# Substitutions in a nanobody against a Streptomyces hydrolase

A tyrosine in a helical stretch rich in leucine and proline marks the site examined here, on a putative hydrolase from Streptomyces. The binder was a nanobody. All structures and binding effects described below were computed, and none was measured at the bench.

Target: MSTPPQSGPDALPTPAQSVLLLIDHQPLPYLYSHRPTTVFGNVLSLAKAAEACRVPTVLTTSTEEHSGPLLQPLQVLFPDRGPITRTVTDPWQDRRVVDAVQATGRKNLVIAGLYTETCVTLSALHAADEGYAVHVVTDACAGVTAEAHELAVRRMALAGVVPVTRAAVGTRWAPHRTRNQQLLATLVPEAGA

Starting nanobody: EVQLVESGGGLVQAGGSLRLSCAASGFTIRSYVLYWYRQAPGKEREWVAAINEDDFAFYADSVKGRFTISRDNSKNTVYLQMNSLKPEDTAVYYCNVQKMISPGTYEQYWGQGTQVTVSS

Residues are numbered sequentially along each chain, not by an antibody convention. In the starting model, the binder's three complementarity-determining regions (CDRs) gathered around the target's Leu31 and Tyr32. Each round altered the best design so far and was compared with it.

Round 1. V33E, Y35R and F58Y were made together. In CDR1, Val33 had packed against the target's Leu31 and Tyr32, and Tyr35 had hydrogen-bonded to that tyrosine; in CDR2, Phe58 had touched the target's Pro27, Tyr30, Leu31 and Leu71. The set was predicted to destabilize the complex greatly and was discarded. No reliable pose emerged. Charges may suit this nonpolar patch poorly, but no single substitution could be blamed.

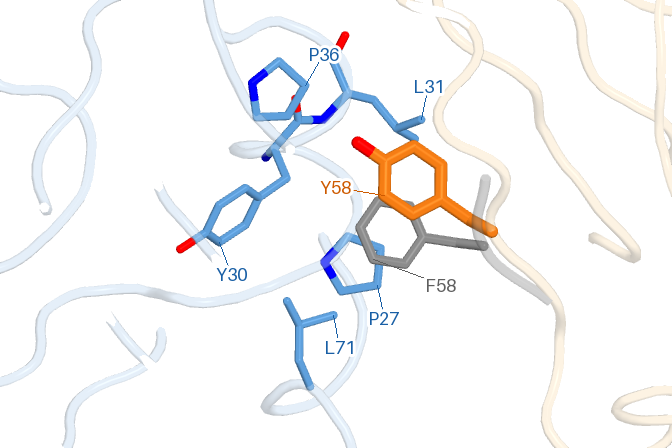
F58Y, overlaid on the earlier pose near the target's Pro27, Tyr30, Leu31 and Leu71, with the old side chain gray, the new one orange and target residues blue. Each close-up shows one of several predicted models, with close polar atoms joined by dashes; some don't hold up in repeat predictions, and the text doesn't count them.

Round 2. Y106W enlarged a CDR3 residue that lay against the target's Tyr32. Strong destabilization was predicted, so Tyr106 stayed. The variant could not be placed with confidence, perhaps because the larger indole did not fit.

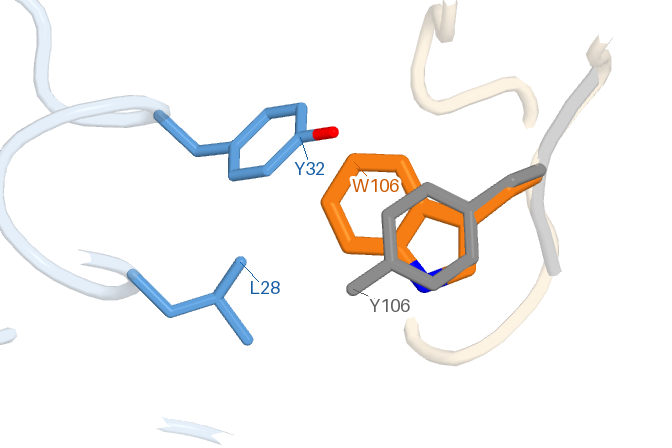
Y106W, overlaid on the earlier pose beside the target's Leu28 and Tyr32.

Round 3. F58V removed the ring that touched the target's Pro27, Tyr30, Leu31 and Leu71. It was predicted to stabilize the complex and was carried forward. Valine reached only Pro27 and Leu31, so the contacts did not explain the gain.

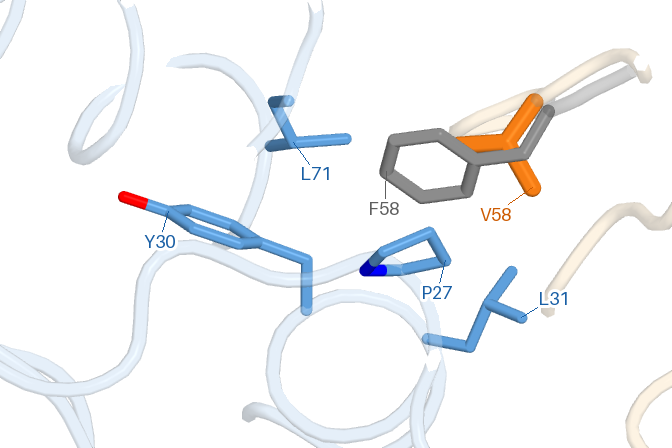
F58V with the target's Pro27, Tyr30, Leu31 and Leu71.

Round 4. A50L, D54F and F56N all fell in CDR2. Ala50 had touched the target's Leu31, Asp54 its Pro36, and Phe56 its Tyr30, Pro36 and Thr37. The predicted complex was much less stable, and the set was dropped. No dependable pose was found; either added bulk or the loss of a nonpolar side chain could have been responsible.

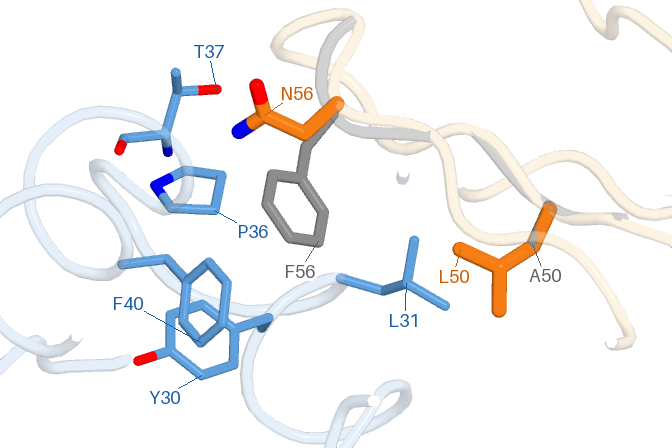
F56N and A50L, overlaid on the earlier pose near the target's Tyr30, Leu31, Pro36 and Thr37.

Round 5. V33L lengthened the side chain resting on the target's Leu31 and Tyr32. This was predicted to destabilize the complex severely, and valine remained. The pose became uncertain although leucine is also nonpolar, which suggested a tight limit on space.

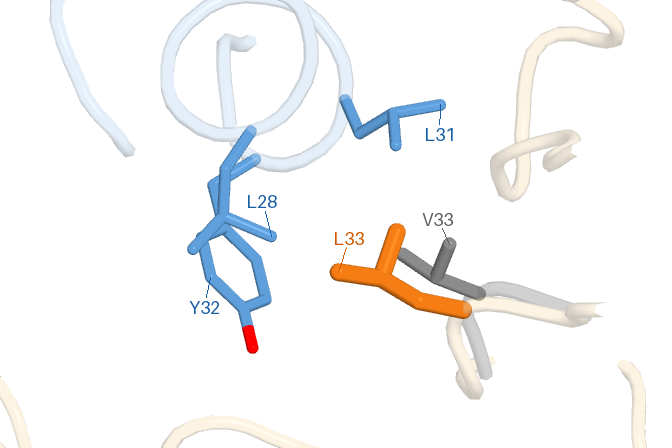
V33L beside the target's Leu28, Leu31 and Tyr32.

Round 6. F56I put a branched aliphatic group in place of the ring against the target's Tyr30, Pro36 and Thr37. A large destabilization was predicted, and the variant was set aside. It had no convincing pose. With valine already at position 58, CDR2 may have had too little packing surface left.

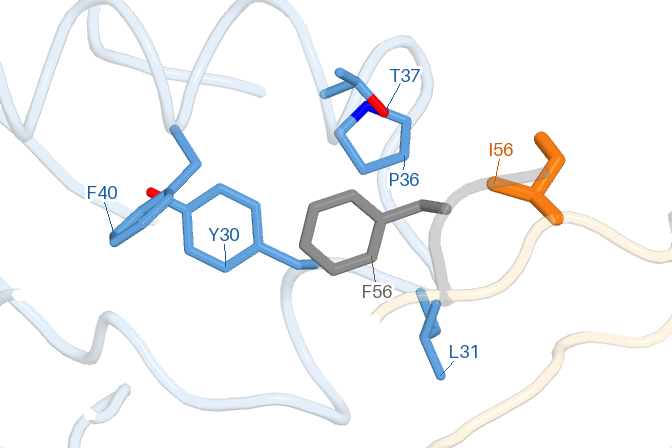
F56I near the target's Tyr30, Leu31, Pro36 and Thr37.

Round 7. F56I was combined with V58F and the CDR3 substitution Q98N. Phe56 had touched the target's Tyr30, Pro36 and Thr37, Val58 its Pro27 and Leu31, and Gln98 had just grazed its Tyr32. Together they were predicted to stabilize the complex, giving a new best design so far. The pose shifted: Ile56 met the target's Leu31 and Pro36, Phe58 regained its original partners, and Asn98, Val33 and Tyr35 packed on the target's Leu28. The backbones of Val33 and Asn98 hydrogen-bonded to the target's Tyr32, while Tyr35 lost its bond to that residue and Lys64 its bond to the target's Gln72. The effect of F56I evidently depended on its companions.

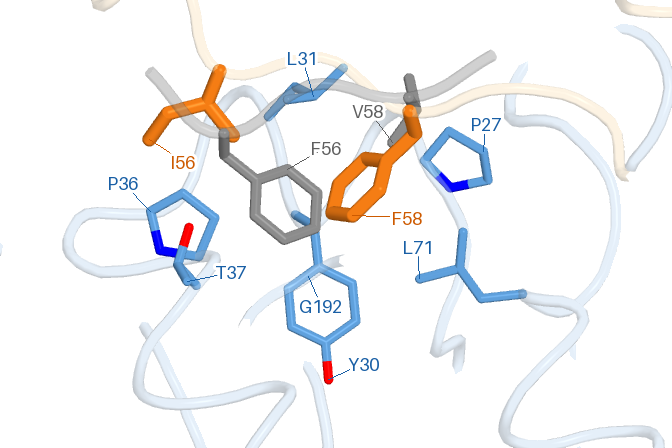
F56I and V58F with the target's Pro27, Tyr30, Leu31, Pro36 and Leu71.

Round 8. Y106N replaced a tyrosine that now packed on the target's Leu28 and Tyr32 and hydrogen-bonded to its Tyr115. The complex was predicted to be strongly destabilized, so tyrosine was retained. Asparagine kept only the Leu28 contact, and Val33, Tyr35 and Tyr37 of the binder each lost a hydrogen bond. A short amide probably could not supply both the ring's surface and the hydroxyl's reach.

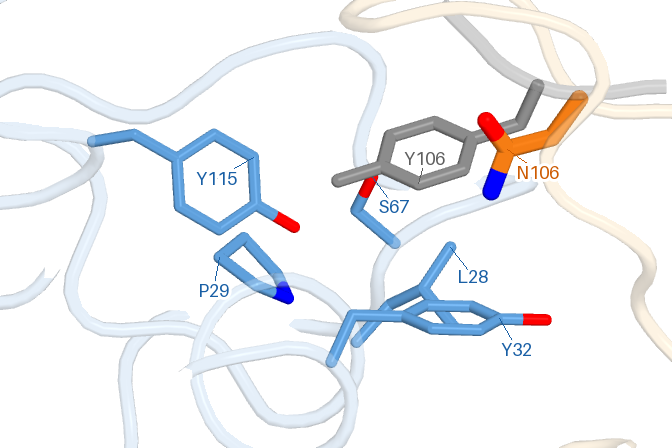
Y106N with the target's Leu28, Tyr32 and Tyr115.

Round 9. N98Q restored glutamine where asparagine had packed on the target's Leu28 and bonded through its backbone to the target's Tyr32. Predicted stability fell sharply, and Asn98 stayed. Glutamine kept the backbone bond but left Leu28 for the target's His66, while Val33 and Tyr35 lost hydrogen bonds. This isolated Asn98 as a contributor in round 7, possibly because it sat better against Leu28.

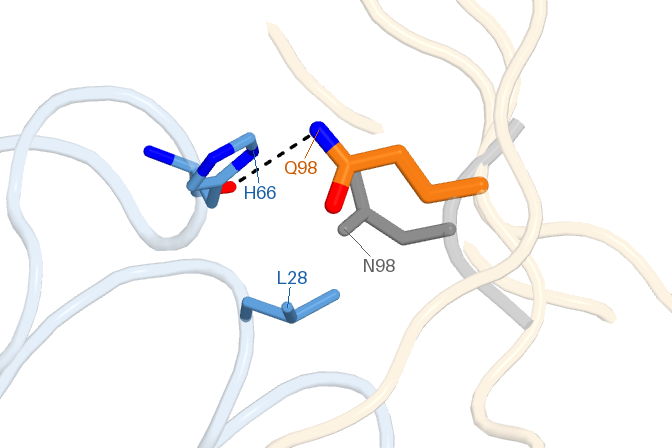
N98Q with the target's Leu28 and His66.

Round 10. Y32A, N52S and Y106N shortened three side chains. The binder's Tyr32 had only brushed the target's Tyr32, Asn52 had packed on the target's Leu31 and bonded to its backbone, and Tyr106 had engaged the target's Leu28, Tyr32 and Tyr115. The combination was predicted to destabilize the complex greatly and was rejected. No trustworthy pose resulted. Because Y106N was damaging alone, the other two could not be judged.

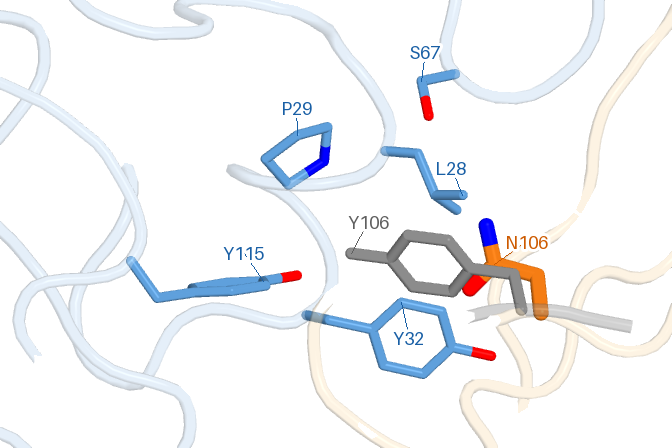
Y106N near the target's Leu28, Tyr32 and Tyr115.

Round 11. N98Y introduced a ring where asparagine met the target's Leu28 and Tyr32. Destabilization was predicted, and the change was not kept. Tyrosine preserved those contacts and added packing and hydrogen bonds to the target's His66, but the binder's Tyr35 and Gln108 lost their hold on that histidine. The new contacts apparently displaced existing ones. Since glutamine had fared worse, size alone did not govern this position.

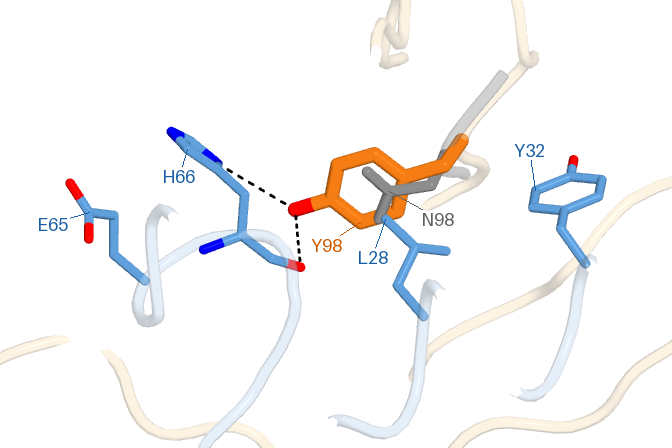
N98Y with the target's Leu28, Tyr32, Glu65 and His66.

Round 12. R30S, N98P and Q108I came together. Arg30 in CDR1 had no lasting target contact, Asn98 met the target's Leu28 and Tyr32, and Gln108 in CDR3 packed on and hydrogen-bonded to the target's His66. The trio was predicted to stabilize the complex and became the best design so far. Ser30 made no steady contact either, Pro98 kept the asparagine's interactions, and Ile108 packed on His66 without hydrogen bonds. This round alone could not apportion the gain.

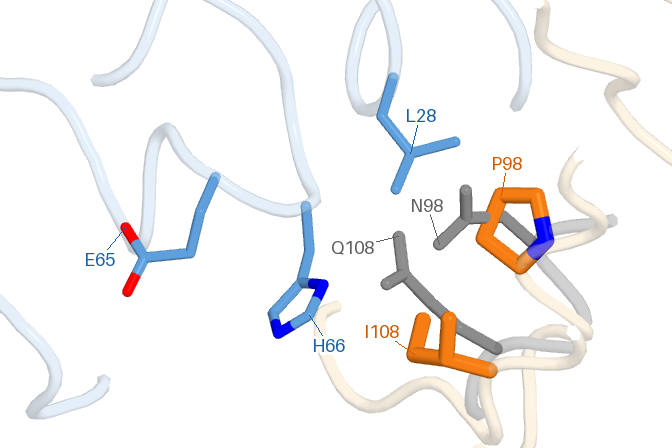
N98P and Q108I with the target's Leu28, Glu65 and His66.

Round 13. P98N reverted only the proline, which touched the target's Leu28 and made a backbone bond to its Tyr32. The reversion was predicted to destabilize the complex, so Pro98 remained. Asparagine made the same contacts, leaving the difference unexplained by them. Proline may have helped by holding the start of CDR3 in a suitable conformation.

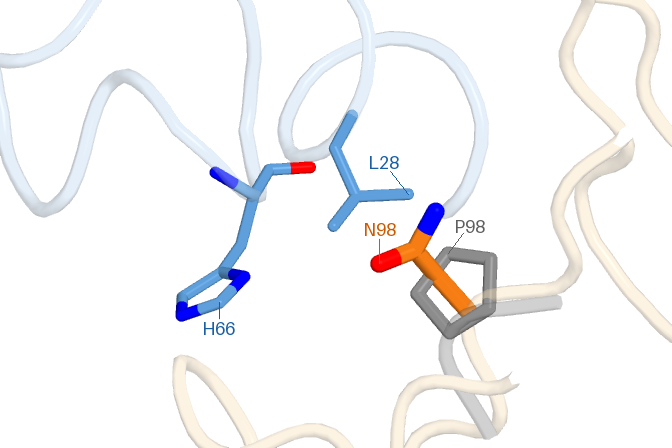
P98N with the target's Leu28 and His66.

Round 14. V33H placed an imidazole where valine packed among the target's Leu28, Leu31 and Tyr32 and bonded through its backbone to the last. Predictions showed severe destabilization, and histidine was rejected. The pose could not be defined, plausibly because the ring was too large and polar for this space.

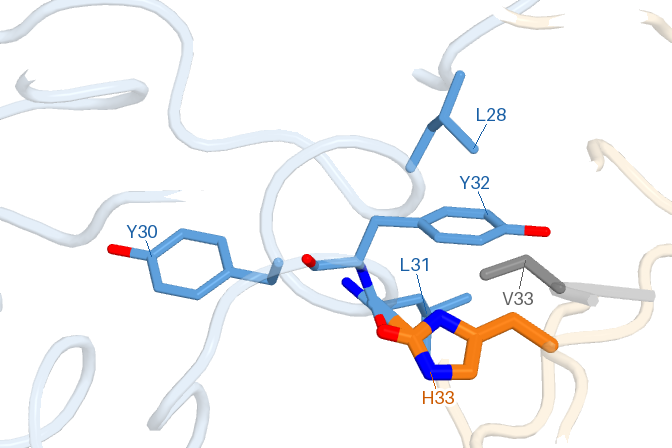
V33H among the target's Leu28, Tyr30, Leu31 and Tyr32.

Round 15. V33I added one carbon to the same valine, between the target's Leu28, Leu31 and Tyr32. This too was predicted to destabilize the complex greatly, and Val33 stayed. Isoleucine kept the packing but lost the backbone bond to Tyr32, and new bonding and packing by the binder's Met100 did not compensate. Even slight extra bulk seemed to push the backbone out of position.

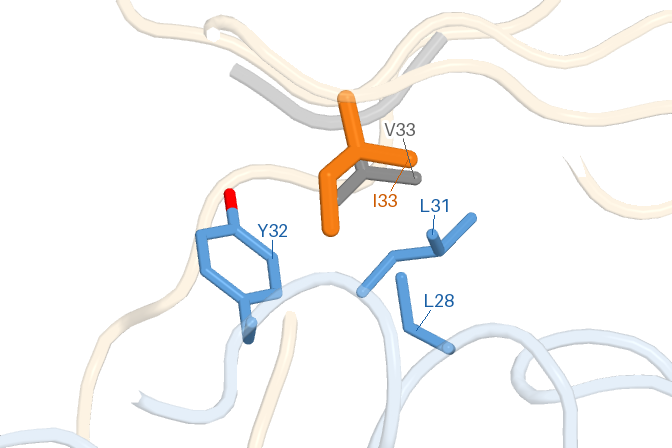
V33I with the target's Leu28, Leu31 and Tyr32.

Round 16. S31G removed a CDR1 side chain that scarcely reached the target's Tyr32. Predicted stability was essentially unchanged, and serine was left in place. Glycine made equally marginal contact, as expected at the edge of an interface.

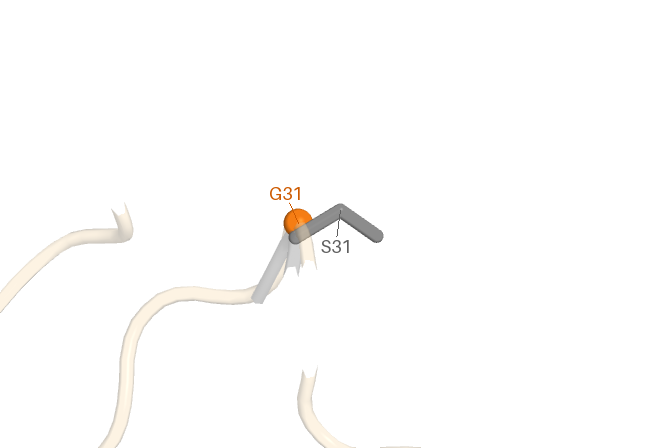
S31G, with no target residue close enough to be drawn.

Round 17. Y35S truncated a tyrosine that packed on the target's Leu28 and hydrogen-bonded to the backbone of its Leu28 and Ser67. The substitution was predicted to stabilize the complex and was adopted. Serine made no persistent contact, and framework Tyr37 lost a bond to the target's Glu65, but framework Trp47 gained packing on the target's Gly68. Removing the ring may have let the framework settle against that loop.

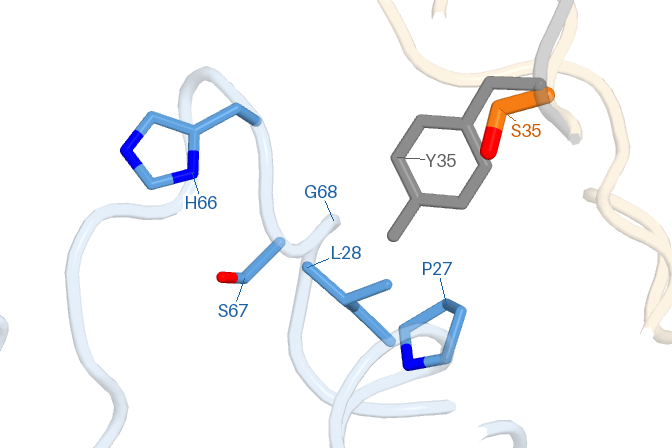
Y35S near the target's Pro27, Leu28, His66, Ser67 and Gly68.

Round 18. I51P altered a CDR2 residue in faint contact with the target's Leu31. It was predicted to destabilize the complex and was not retained. The contact stayed faint, and Met100 gained packing on the target's Tyr115, so the interface offered no explanation. Proline may have distorted the strand leading to the binder's Asn52.

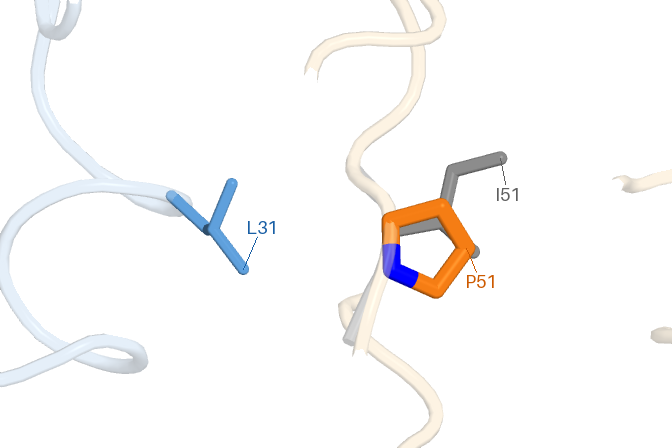
I51P beside the target's Leu31.

The best design overall came from round 17 and differed from the start by R30S, Y35S, F56I, Q98P and Q108I. It was predicted to form a far more stable complex, with a confidently modelled interface.

Final nanobody: EVQLVESGGGLVQAGGSLRLSCAASGFTISSYVLSWYRQAPGKEREWVAAINEDDIAFYADSVKGRFTISRDNSKNTVYLQMNSLKPEDTAVYYCNVPKMISPGTYEIYWGQGTQVTVSS

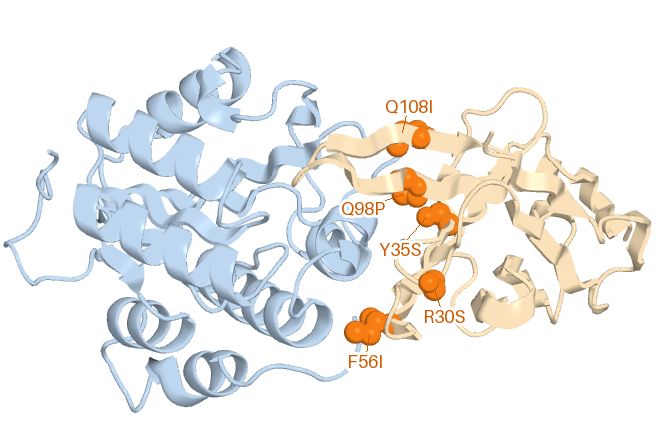
The final complex, with the target pale blue, the binder pale orange and side chains that differ from the start as orange spheres.

Against this target, the predictions favored close nonpolar packing around its Leu28, Leu31 and Tyr32. On the binder, that meant valine at 33 and proline at 98, both with backbone hydrogen bonds to the target's Tyr32, and tyrosine at 106, reaching the target's Tyr115. A small serine was preferred to tyrosine at 35. Asn52, Ile56 and Phe58 covered the target's Leu31 and its neighbors, although the preferences at 56 and 58 appeared to depend on context. Tyr37, Trp47 and Ile108 met the target's loop from Glu65 to Pro69, and Met100 and Pro103 met its Val144, but none of these was tested alone.

The predictions argued against larger residues at 33, tryptophan or asparagine at 106, glutamine or tyrosine at 98, and proline at 51. They rewarded fit around the target's central tyrosine and leucines more consistently than added contacts.